Researcher: The target is a capsid protein from Cressdnaviricota.

Target sequence: MPKKFRRGKTRVDKTQNKRLKTLENMVYKTMENKQINYKNVNLAISSSGVIDNQFLQVQVGPNDGAIQGDPARIGNSITLYRQQYRFNFVGLNPDDLTGDRWNQVRCIIAEPLDGNQALLLSDVLEYSSYFTNNNLVFTSPYTTKTATNRRYKIHMDKTFELNATARGATRVIKHDVRWKKGKVVEFDGPGSEQVPTNHNMSIMFISDSGAVQHPSCSYAVRSTYKDA

Starting minibinder: HLSIDVEVDDPELGRRLQELAARFLQMMSDYEARGGRGPFTEEEQRIDNEAWNAIFDELDAALEDSDEEEVTLTKDYIQSPPHQ

Here is the predicted structure of the unmutated complex.
Amino acid sequence: MPKKFRRGKTRVDKTQNKRLKTLENMVYKTMENKQINYKNVNLAISSSGVIDNQFLQVQVGPNDGAIQGDPARIGNSITLYRQQYRFNFVGLNPDDLTGDRWNQVRCIIAEPLDGNQALLLSDVLEYSSYFTNNNLVFTSPYTTKTATNRRYKIHMDKTFELNATARGATRVIKHDVRWKKGKVVEFDGPGSEQVPTNHNMSIMFISDSGAVQHPSCSYAVRSTYKDA
Amino acid sequence: HLSIDVEVDDPELGRRLQELAARFLQMMSDYEARGGRGPFTEEEQRIDNEAWNAIFDELDAALEDSDEEEVTLTKDYIQSPPHQ
């Protein structure tokens, strides 16, 4: 006698994902033709911090069939309409008796509004360093000091804990930004210059882990644009 | 646990969008509380569809009324502690 086999709550998960996708589509009504896909896998997040500002690099090249399937830009600028960030943070293995039972992590997405230098964590946070017994970096307000002369916009700022679990702690964050008329991103001259001279976004990570093993993040960024 | 934030520069529109996000999350929580079951009757299905459509229609109207250049949607999946 055949019986129907059940598979947990897969149907509930699919329904919830459809509703979340509908919410995304209501927020983002325009799709653009070209997309850059960037990823980094198992990036270690130590108490020294780490910054990634290389995910909006667009090579000059032919209109089709860019290396790795990504398109290349035509000319010295692009119009950026959307960025989609997907983060998967993973804490320490609970069987690591020599490591921390949990770690604090702060992740910031920031945009420079003033020229071509990438932002440092010290450009954005009043207290930008971690020391033993000094964790002010995880609650630090943004700096208002004019001495840096840096103007910036914060797109995301999350502080959270990753604690030991039987399967390791995880935190998933999906962050999407849409620009209605688009943001013009410029590159220095013709040829092979692929680093933006403005709006070169940064992802900034820091934790309280000074040990041998660190919490990590695997992440992807998709940028949607047109040639300007 | 899922947190949803919809952000814009206009604080009044931002507050309105956050209220809609909270209603959205409540609808998801209600469906999960039913074990992903229902609506079972034609009338229950109609009511459910109208509730979802109301949220989406209000969201669309709020965004249509605005000249907001930048809109941000953040979904944050907060994991429960393992002592369950």
């Amino acid at each position: 006698m055949p019986k129907k086999f059940r598979r947990g709550k897969t149907r509930v998960d699919k329904t919830q994902n459809k509703r979340l996708k509908t919410l995304e589509n209501m927020v983002y009504k325009t799709m653009e033709n070209k997309q850059i896909n960037y990823k980094n896998v198992n990036l270690a997040i130590s108490s020294s911090g780490v910054i990634d500002n290389q995910f909006l690099q667009v090579q000059v090249g032919p209109n089709d069939g860019a290396i790795q399937g990504d398109p290349a830009r035509i000319g010295n600028s692009i119009t950026l309409y959307r960025q989609q960030y997907r983060f998967n943070f993973v804490g320490l293995n609970p069987d690591d008796l020599t490591g921390d039972r949990w770690n604090q992590v702060r992740c910031i997405i920031a945009e420079p509004l003033d020229g071509n230098q990438a932002l440092l964590l010290s450009d954005v946070l009043e207290y930008s360093s971690y020391f033993t017994n000094n964790n002010l970096v995880f609650t630090s307000p943004y700096t208002t000091k004019t001495a840096t002369n840096r103007r910036y916009k914060i797109h995301m700022d999350k502080t959270f804990e990753l604690n030991a679990t039987a399967r390791g702690a995880t935190r998933v964050i999906k962050h999407d930004v849409r620009w209605k008329k688009g943001k013009v991103v410029e590159f220095d001259g013709p040829g092979s210059e692929q680093v933006p001279t403005n709006h070169n976004m940064s992802i900034m990570f820091i934790s309280d882990s000074g040990a041998v093993q660190h919490p990590s993040c695997s992440y992807a960024v998709r940028s949607t644009y047109k040639d300007a | 646990h899922l947190s949803i934030d919809v952000e814009v520069d206009d604080p009044e529109l931002g507050r309105r969008l956050q209220e809609l996000a909270a209603r959205f999350l409540q609808m998801m929580s209600d469906y999960e509380a039913r074990g992903g079951r229902g609506p079972f009757t034609e009338e229950e299905q109609r009511i459910d569809n109208e509730a979802w459509n109301a949220i989406f229609d209000e969201l669309d109207a709020a965004l249509e009324d605005s000249d907001e250049e930048e809109v941000t949607l953040t979904k944050d999946y907060i994991q429960s502690p393992p002592h369950q």

Modeller: All structures and binding changes here are computed predictions, not observations.

Researcher: What does Y77Q do? The binder's Tyr77, in its second strand, pairs backbones with target Val172 and rests against Val172 and Lys174.

Modeller: It is predicted to bind far worse, and no reliable pose emerges. The ring probably helps hold this strand against the target. The starting design remains the incumbent.

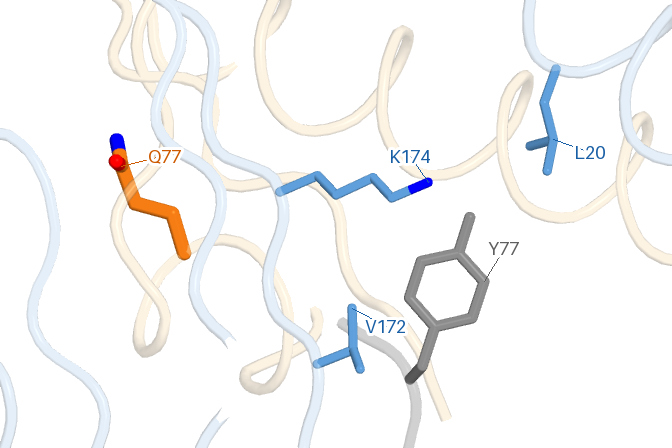
Y77Q near target Leu20, Val172 and Lys174, with the old side chain gray, the new one orange and the target's residues blue. Throughout, dashed lines are the polar contacts of just the one model drawn; the text follows the consensus of the predictions, so the two can differ.

Researcher: And I55G, at a binder loop residue with no lasting target contact?

Modeller: It comes out far ahead in the prediction and becomes the incumbent. Gly55 makes no steady contact either, but the pose shifts, bringing binder Leu17 against target Val172 and Lys174, and binder Gln18 against Thr170. Glycine's flexibility may let the first helix settle there.

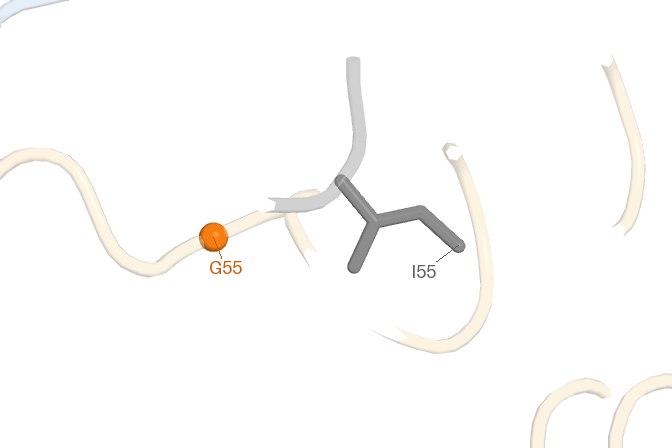
I55G, with no target residue close enough to draw.

Researcher: Q79I changes the loop after the second strand, where glutamine touches and hydrogen-bonds to target Thr170.

Modeller: That is expected to help, so it carries forward. Ile79 lies against target Val172 and makes backbone hydrogen bonds with Gly168, Ala169 and Thr170. Isoleucine favors extended backbones and may prolong the strand pairing. Binder Glu7 also gains a salt bridge to target Arg167, though Leu17 loses its new contacts.

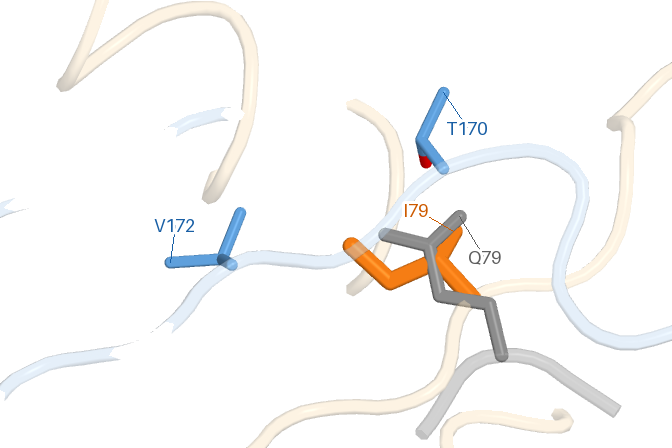
Q79I beside target Thr170 and Val172.

Researcher: How about F40W, in a binder loop that has no stable hold on the target there?

Modeller: Predicted binding diminishes sharply. Trp40 finds no steady partner, the pose moves, and binder Glu7 and Gln18 lose target Arg167 and Thr170. The larger ring may disturb the binder's own packing.

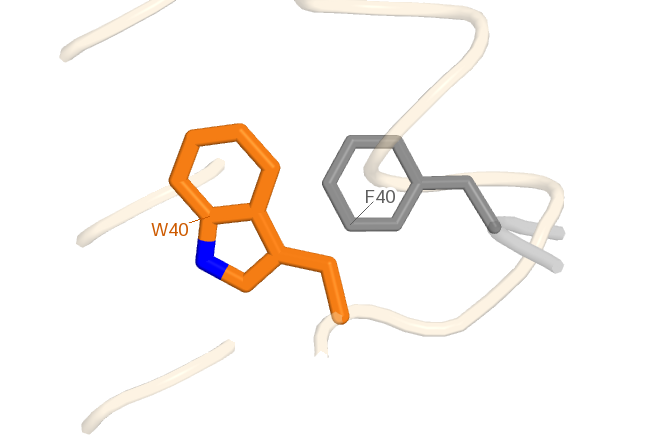
F40W, with no target residue within drawing range.

Researcher: R37W is in the same loop, and Arg37 also lacks a steady target contact.

Modeller: The design falls far behind in the prediction. Trp37 only grazes target Arg167, while the binder repositions and loses those same Glu7 and Gln18 contacts. The effect is probably indirect.

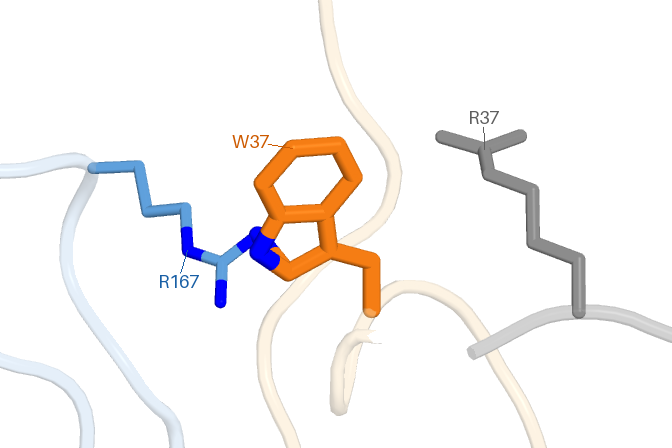
R37W near target Arg167.

Researcher: What about E7Y, R37M and F56D together? Glu7, in the first strand, forms that Arg167 salt bridge, and loop residue Phe56 lies against target Arg86, Lys174 and Asp176.

Modeller: They are predicted to bind worse. Tyr7 loses the bridge and brushes target Arg171, and Met37 meets target Gln68. Asp56 pairs with target Arg82 but sits near the similarly charged Asp176. Lost packing and charge repulsion could contribute, but no mutation is isolated.

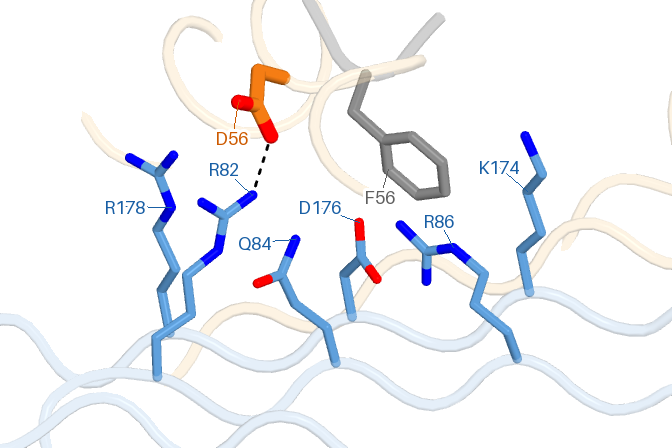
F56D among target Arg82, Arg86, Lys174 and Asp176.

Researcher: Consider M28E, G38F and E70L. Met28, in the first helix, touches target Asn37 and Lys39, and loop residue Gly38 has no steady partner. Glu70, in the second strand, forms a salt bridge with target Lys153, hydrogen-bonds to Trp179 and touches Val177, though it lies near Glu111.

Modeller: The combination is expected to hurt badly. The pose changes, and neither Glu28 nor Phe38 holds the target. Leu70 touches target Lys153 and Trp179 but cannot make the polar bonds. Any of these mutations could be responsible.

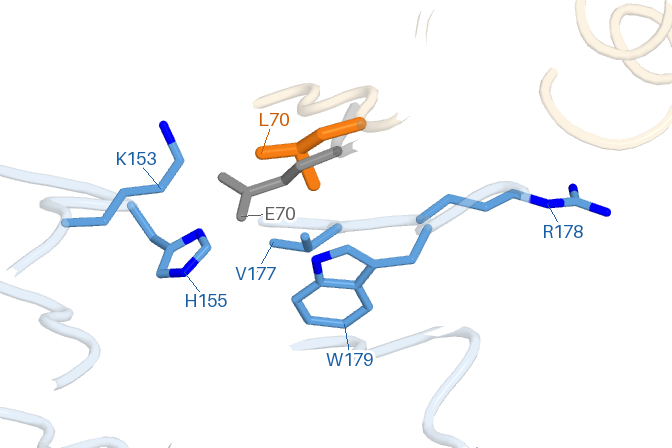
E70L near target Lys153, Val177 and Trp179.

Researcher: And F56L, D76T and I79Q? Phe56 and Ile79 sit as before, while Asp76, in the second strand, forms salt bridges with target Lys158 and Arg171 and touches Ile173.

Modeller: Predicted binding is much worse, with a shifted pose. Of their target partners, Leu56 keeps only Asp176, Thr76 touches Arg171 and Ile173 without salt bridges, and Gln79 pairs only with Thr170. Each gives something up, so the cost may be shared.

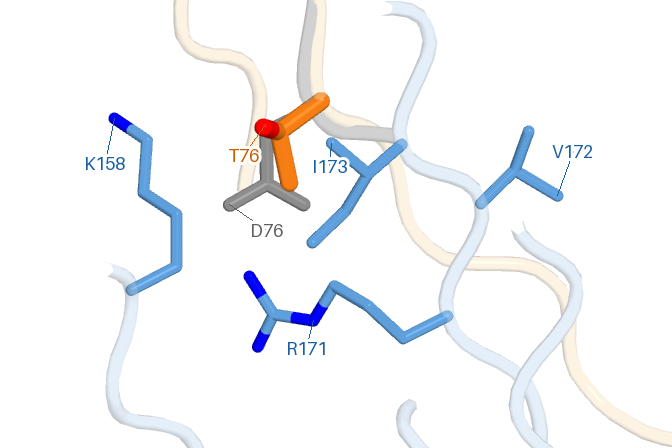
D76T near target Lys158, Arg171 and Ile173.

Researcher: D48M replaces an aspartate in the second helix that forms a salt bridge with target Arg222.

Modeller: It comes out well behind in the prediction. Met48 scarcely reaches that arginine, which suggests the negative charge is what matters here.

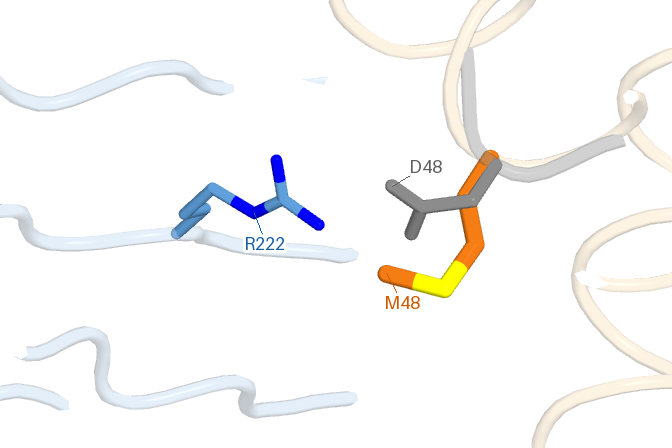
D48M beside target Arg222.

Researcher: What of Y31N? In the incumbent, this first-helix tyrosine has no persistent target contact.

Modeller: It is expected to hurt greatly. Asn31 has none either, and binder Glu7 and Ala51 lose their bonds to target Arg167 and Arg86. Direct contacts don't explain this, though asparagine may support the helix poorly.

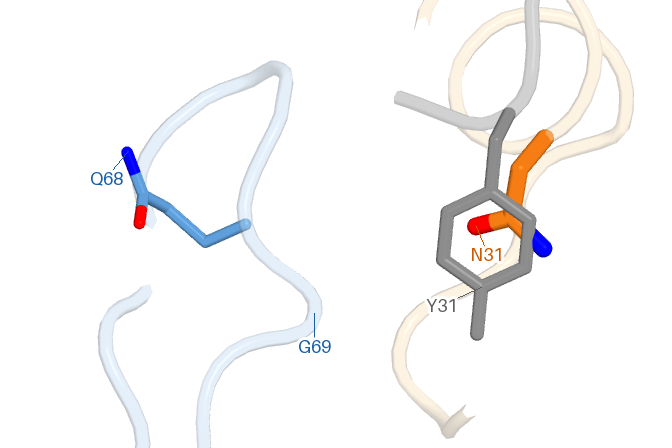
Y31N with target Gln68 and Gly69.

Researcher: Take F24Y with L73I. Phe24, in the first helix, rests on target Ala220, and Leu73, in the second strand, pairs backbones with target Asp176.

Modeller: The pair is predicted to boost binding and becomes the incumbent. The new residues keep those contacts, while binder Ser66, Glu68 and Val71 gain contacts with target Arg178. Isoleucine may suit the strand better, but the credit cannot be divided.

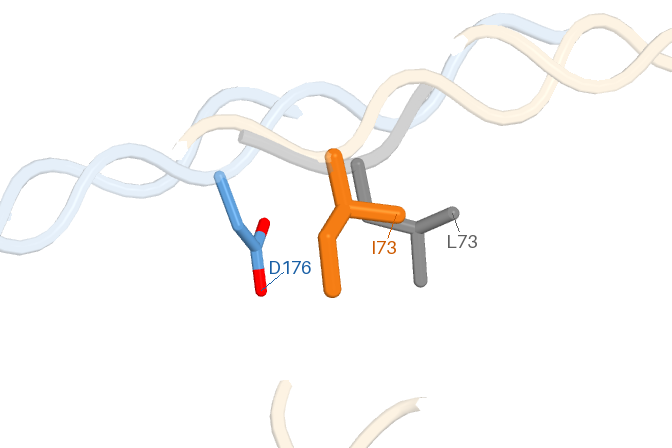
L73I beside target Asp176.

Researcher: What does D76T do alone? Asp76 still bridges to target Lys158 and Arg171.

Modeller: It is predicted to bind worse. Thr76 stays against target Arg171 and Ile173, but the salt bridges vanish, as do the recent Arg178 contacts. This positive patch appears to want an acid.

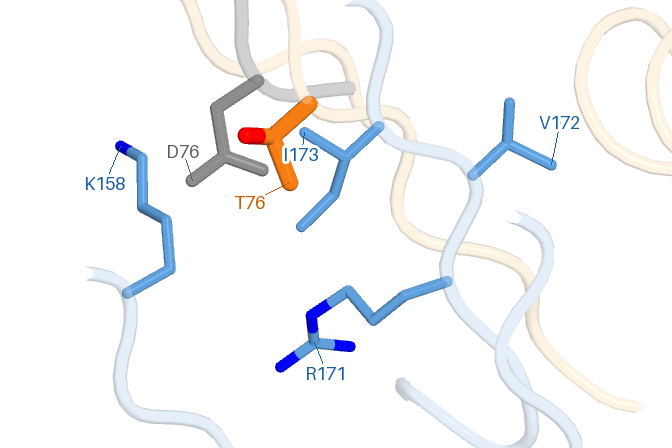
D76T with target Lys158, Arg171, Val172 and Ile173.

Researcher: S29D alters a first-helix serine that just brushes target Lys39.

Modeller: The prediction puts it behind. Asp29 forms a salt bridge with that lysine, but the pose shifts and the recent Arg178 contacts go. The local gain apparently fails to repay the rearrangement.

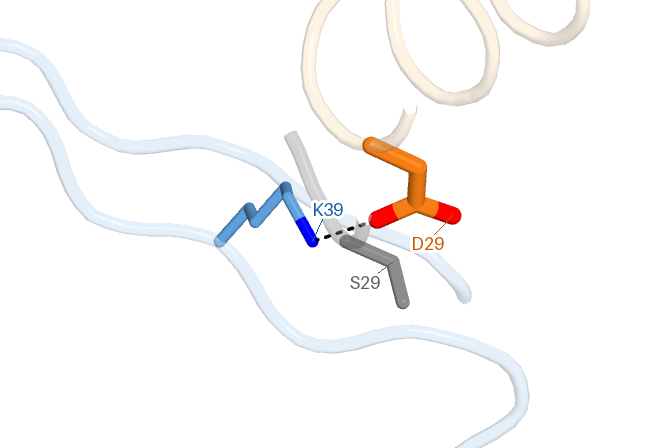
S29D beside target Lys39.

Researcher: How do Y24F and H83N fare? Tyr24 rests on target Ala220, and His83, in the binder's tail, touches target Trp102 and hydrogen-bonds to Glu161.

Modeller: Together they greatly diminish predicted binding. Phe24 hardly meets target Ala220, Asn83 has no steady partner, and those Arg178 contacts disappear. Either mutation could matter, so this doesn't single out the tyrosine's hydroxyl.

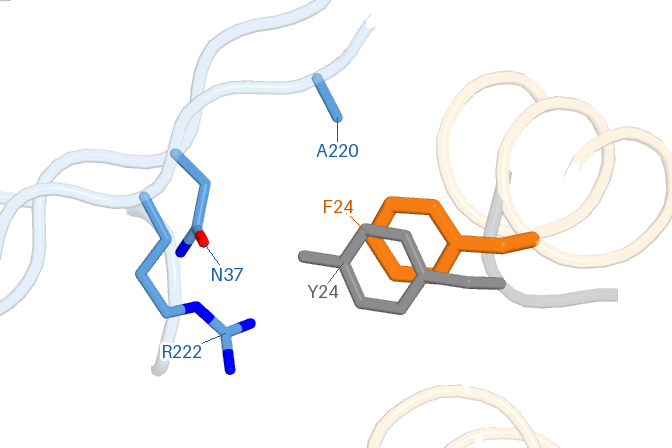
Y24F near target Asn37, Ala220 and Arg222.

Researcher: And Y77D, where the tyrosine still pairs with target Val172 and lies against Lys174?

Modeller: It is predicted to bind much worse, with no dependable pose. As with glutamine, a smaller polar side chain seems unable to replace the ring, even with a charge that complements lysine.

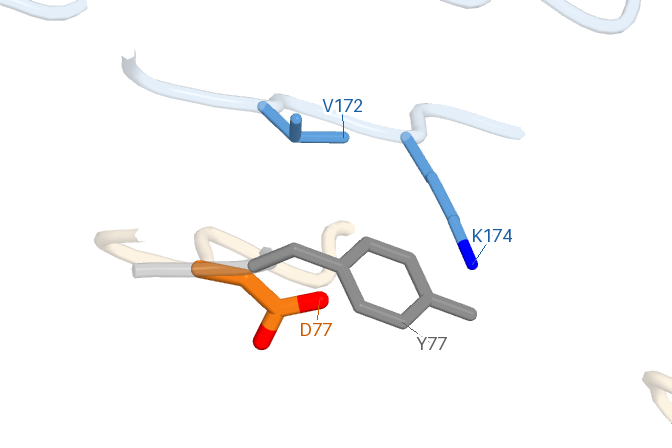
Y77D beside target Val172 and Lys174.

Researcher: What about A51F, F56E and L59E? Ala51, in the second helix, has a backbone hydrogen bond to target Arg86. Phe56 and third-helix Leu59 have no steady target contact at this stage.

Modeller: This design comes out ahead in the prediction and is the new incumbent. Phe51 lies against target Arg86 and Ala220, Glu56 skims target Thr22 and Lys174, and Glu59 has no lasting partner. The added packing may help, as may extra acids near a basic target, but their shares are unknown.

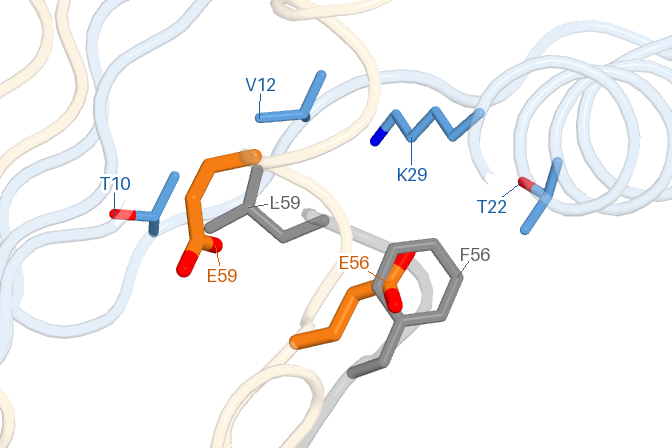
F56E and L59E with target Thr10, Val12, Thr22 and Lys29.

Researcher: And F51D, replacing that ring against target Arg86 and Ala220?

Modeller: It is expected to hurt severely. Asp51 gains a salt bridge and a backbone hydrogen bond with target Arg86, but the pose shifts, and binder Leu17 and Leu25 lose their packing. This site seems to favor a nonpolar side chain over a charge pair.

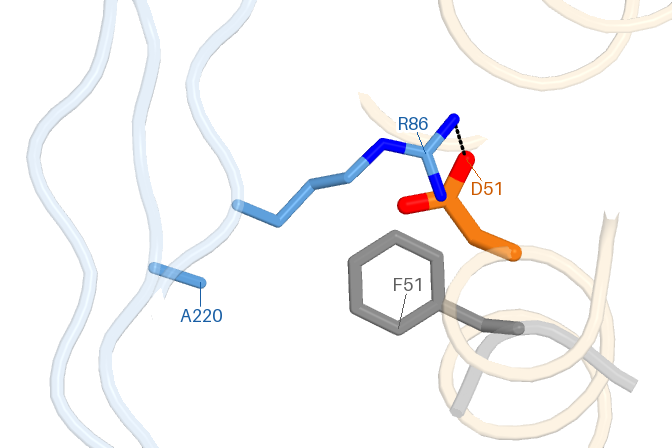
F51D beside target Arg86 and Ala220.

Researcher: Which design is best overall?

Modeller: The one carrying F24Y, A51F, I55G, F56E, L59E, L73I and Q79I. It is predicted to bind far better than the start, with a confidently modelled interface.

Final sequence: HLSIDVEVDDPELGRRLQELAARYLQMMSDYEARGGRGPFTEEEQRIDNEFWNAGEDEEDAALEDSDEEEVTITKDYIISPPHQ

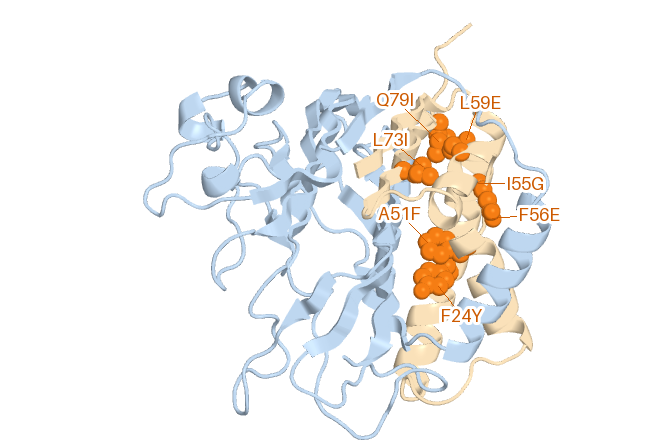
The final complex, with the target pale blue, the binder pale orange and side chains that differ from the start as orange spheres.

Researcher: So what does this target want from a binder?

Modeller: The predictions favor a binder strand paired along target Val172 to Lys180, with an aromatic residue at binder position 77 and isoleucine at 79 against target Val172. Beside it, binder Tyr24, Phe51 and Trp52 cover the target surface around Ala220 and Arg86, although Trp52 is never varied. Acids are favored at binder position 48, facing target Arg222, and at 76, facing Arg171. Binder Glu70 pairs with target Lys153, but its role is not isolated.

Away from direct contacts, the predictions favor glycine at binder position 55 and keeping Tyr31, Arg37 and Phe40. They argue against tryptophan at 37 or 40, glutamine or aspartate at 77, and aspartate at 29 or 51, where a new salt bridge comes with a shifted pose and lost contacts elsewhere.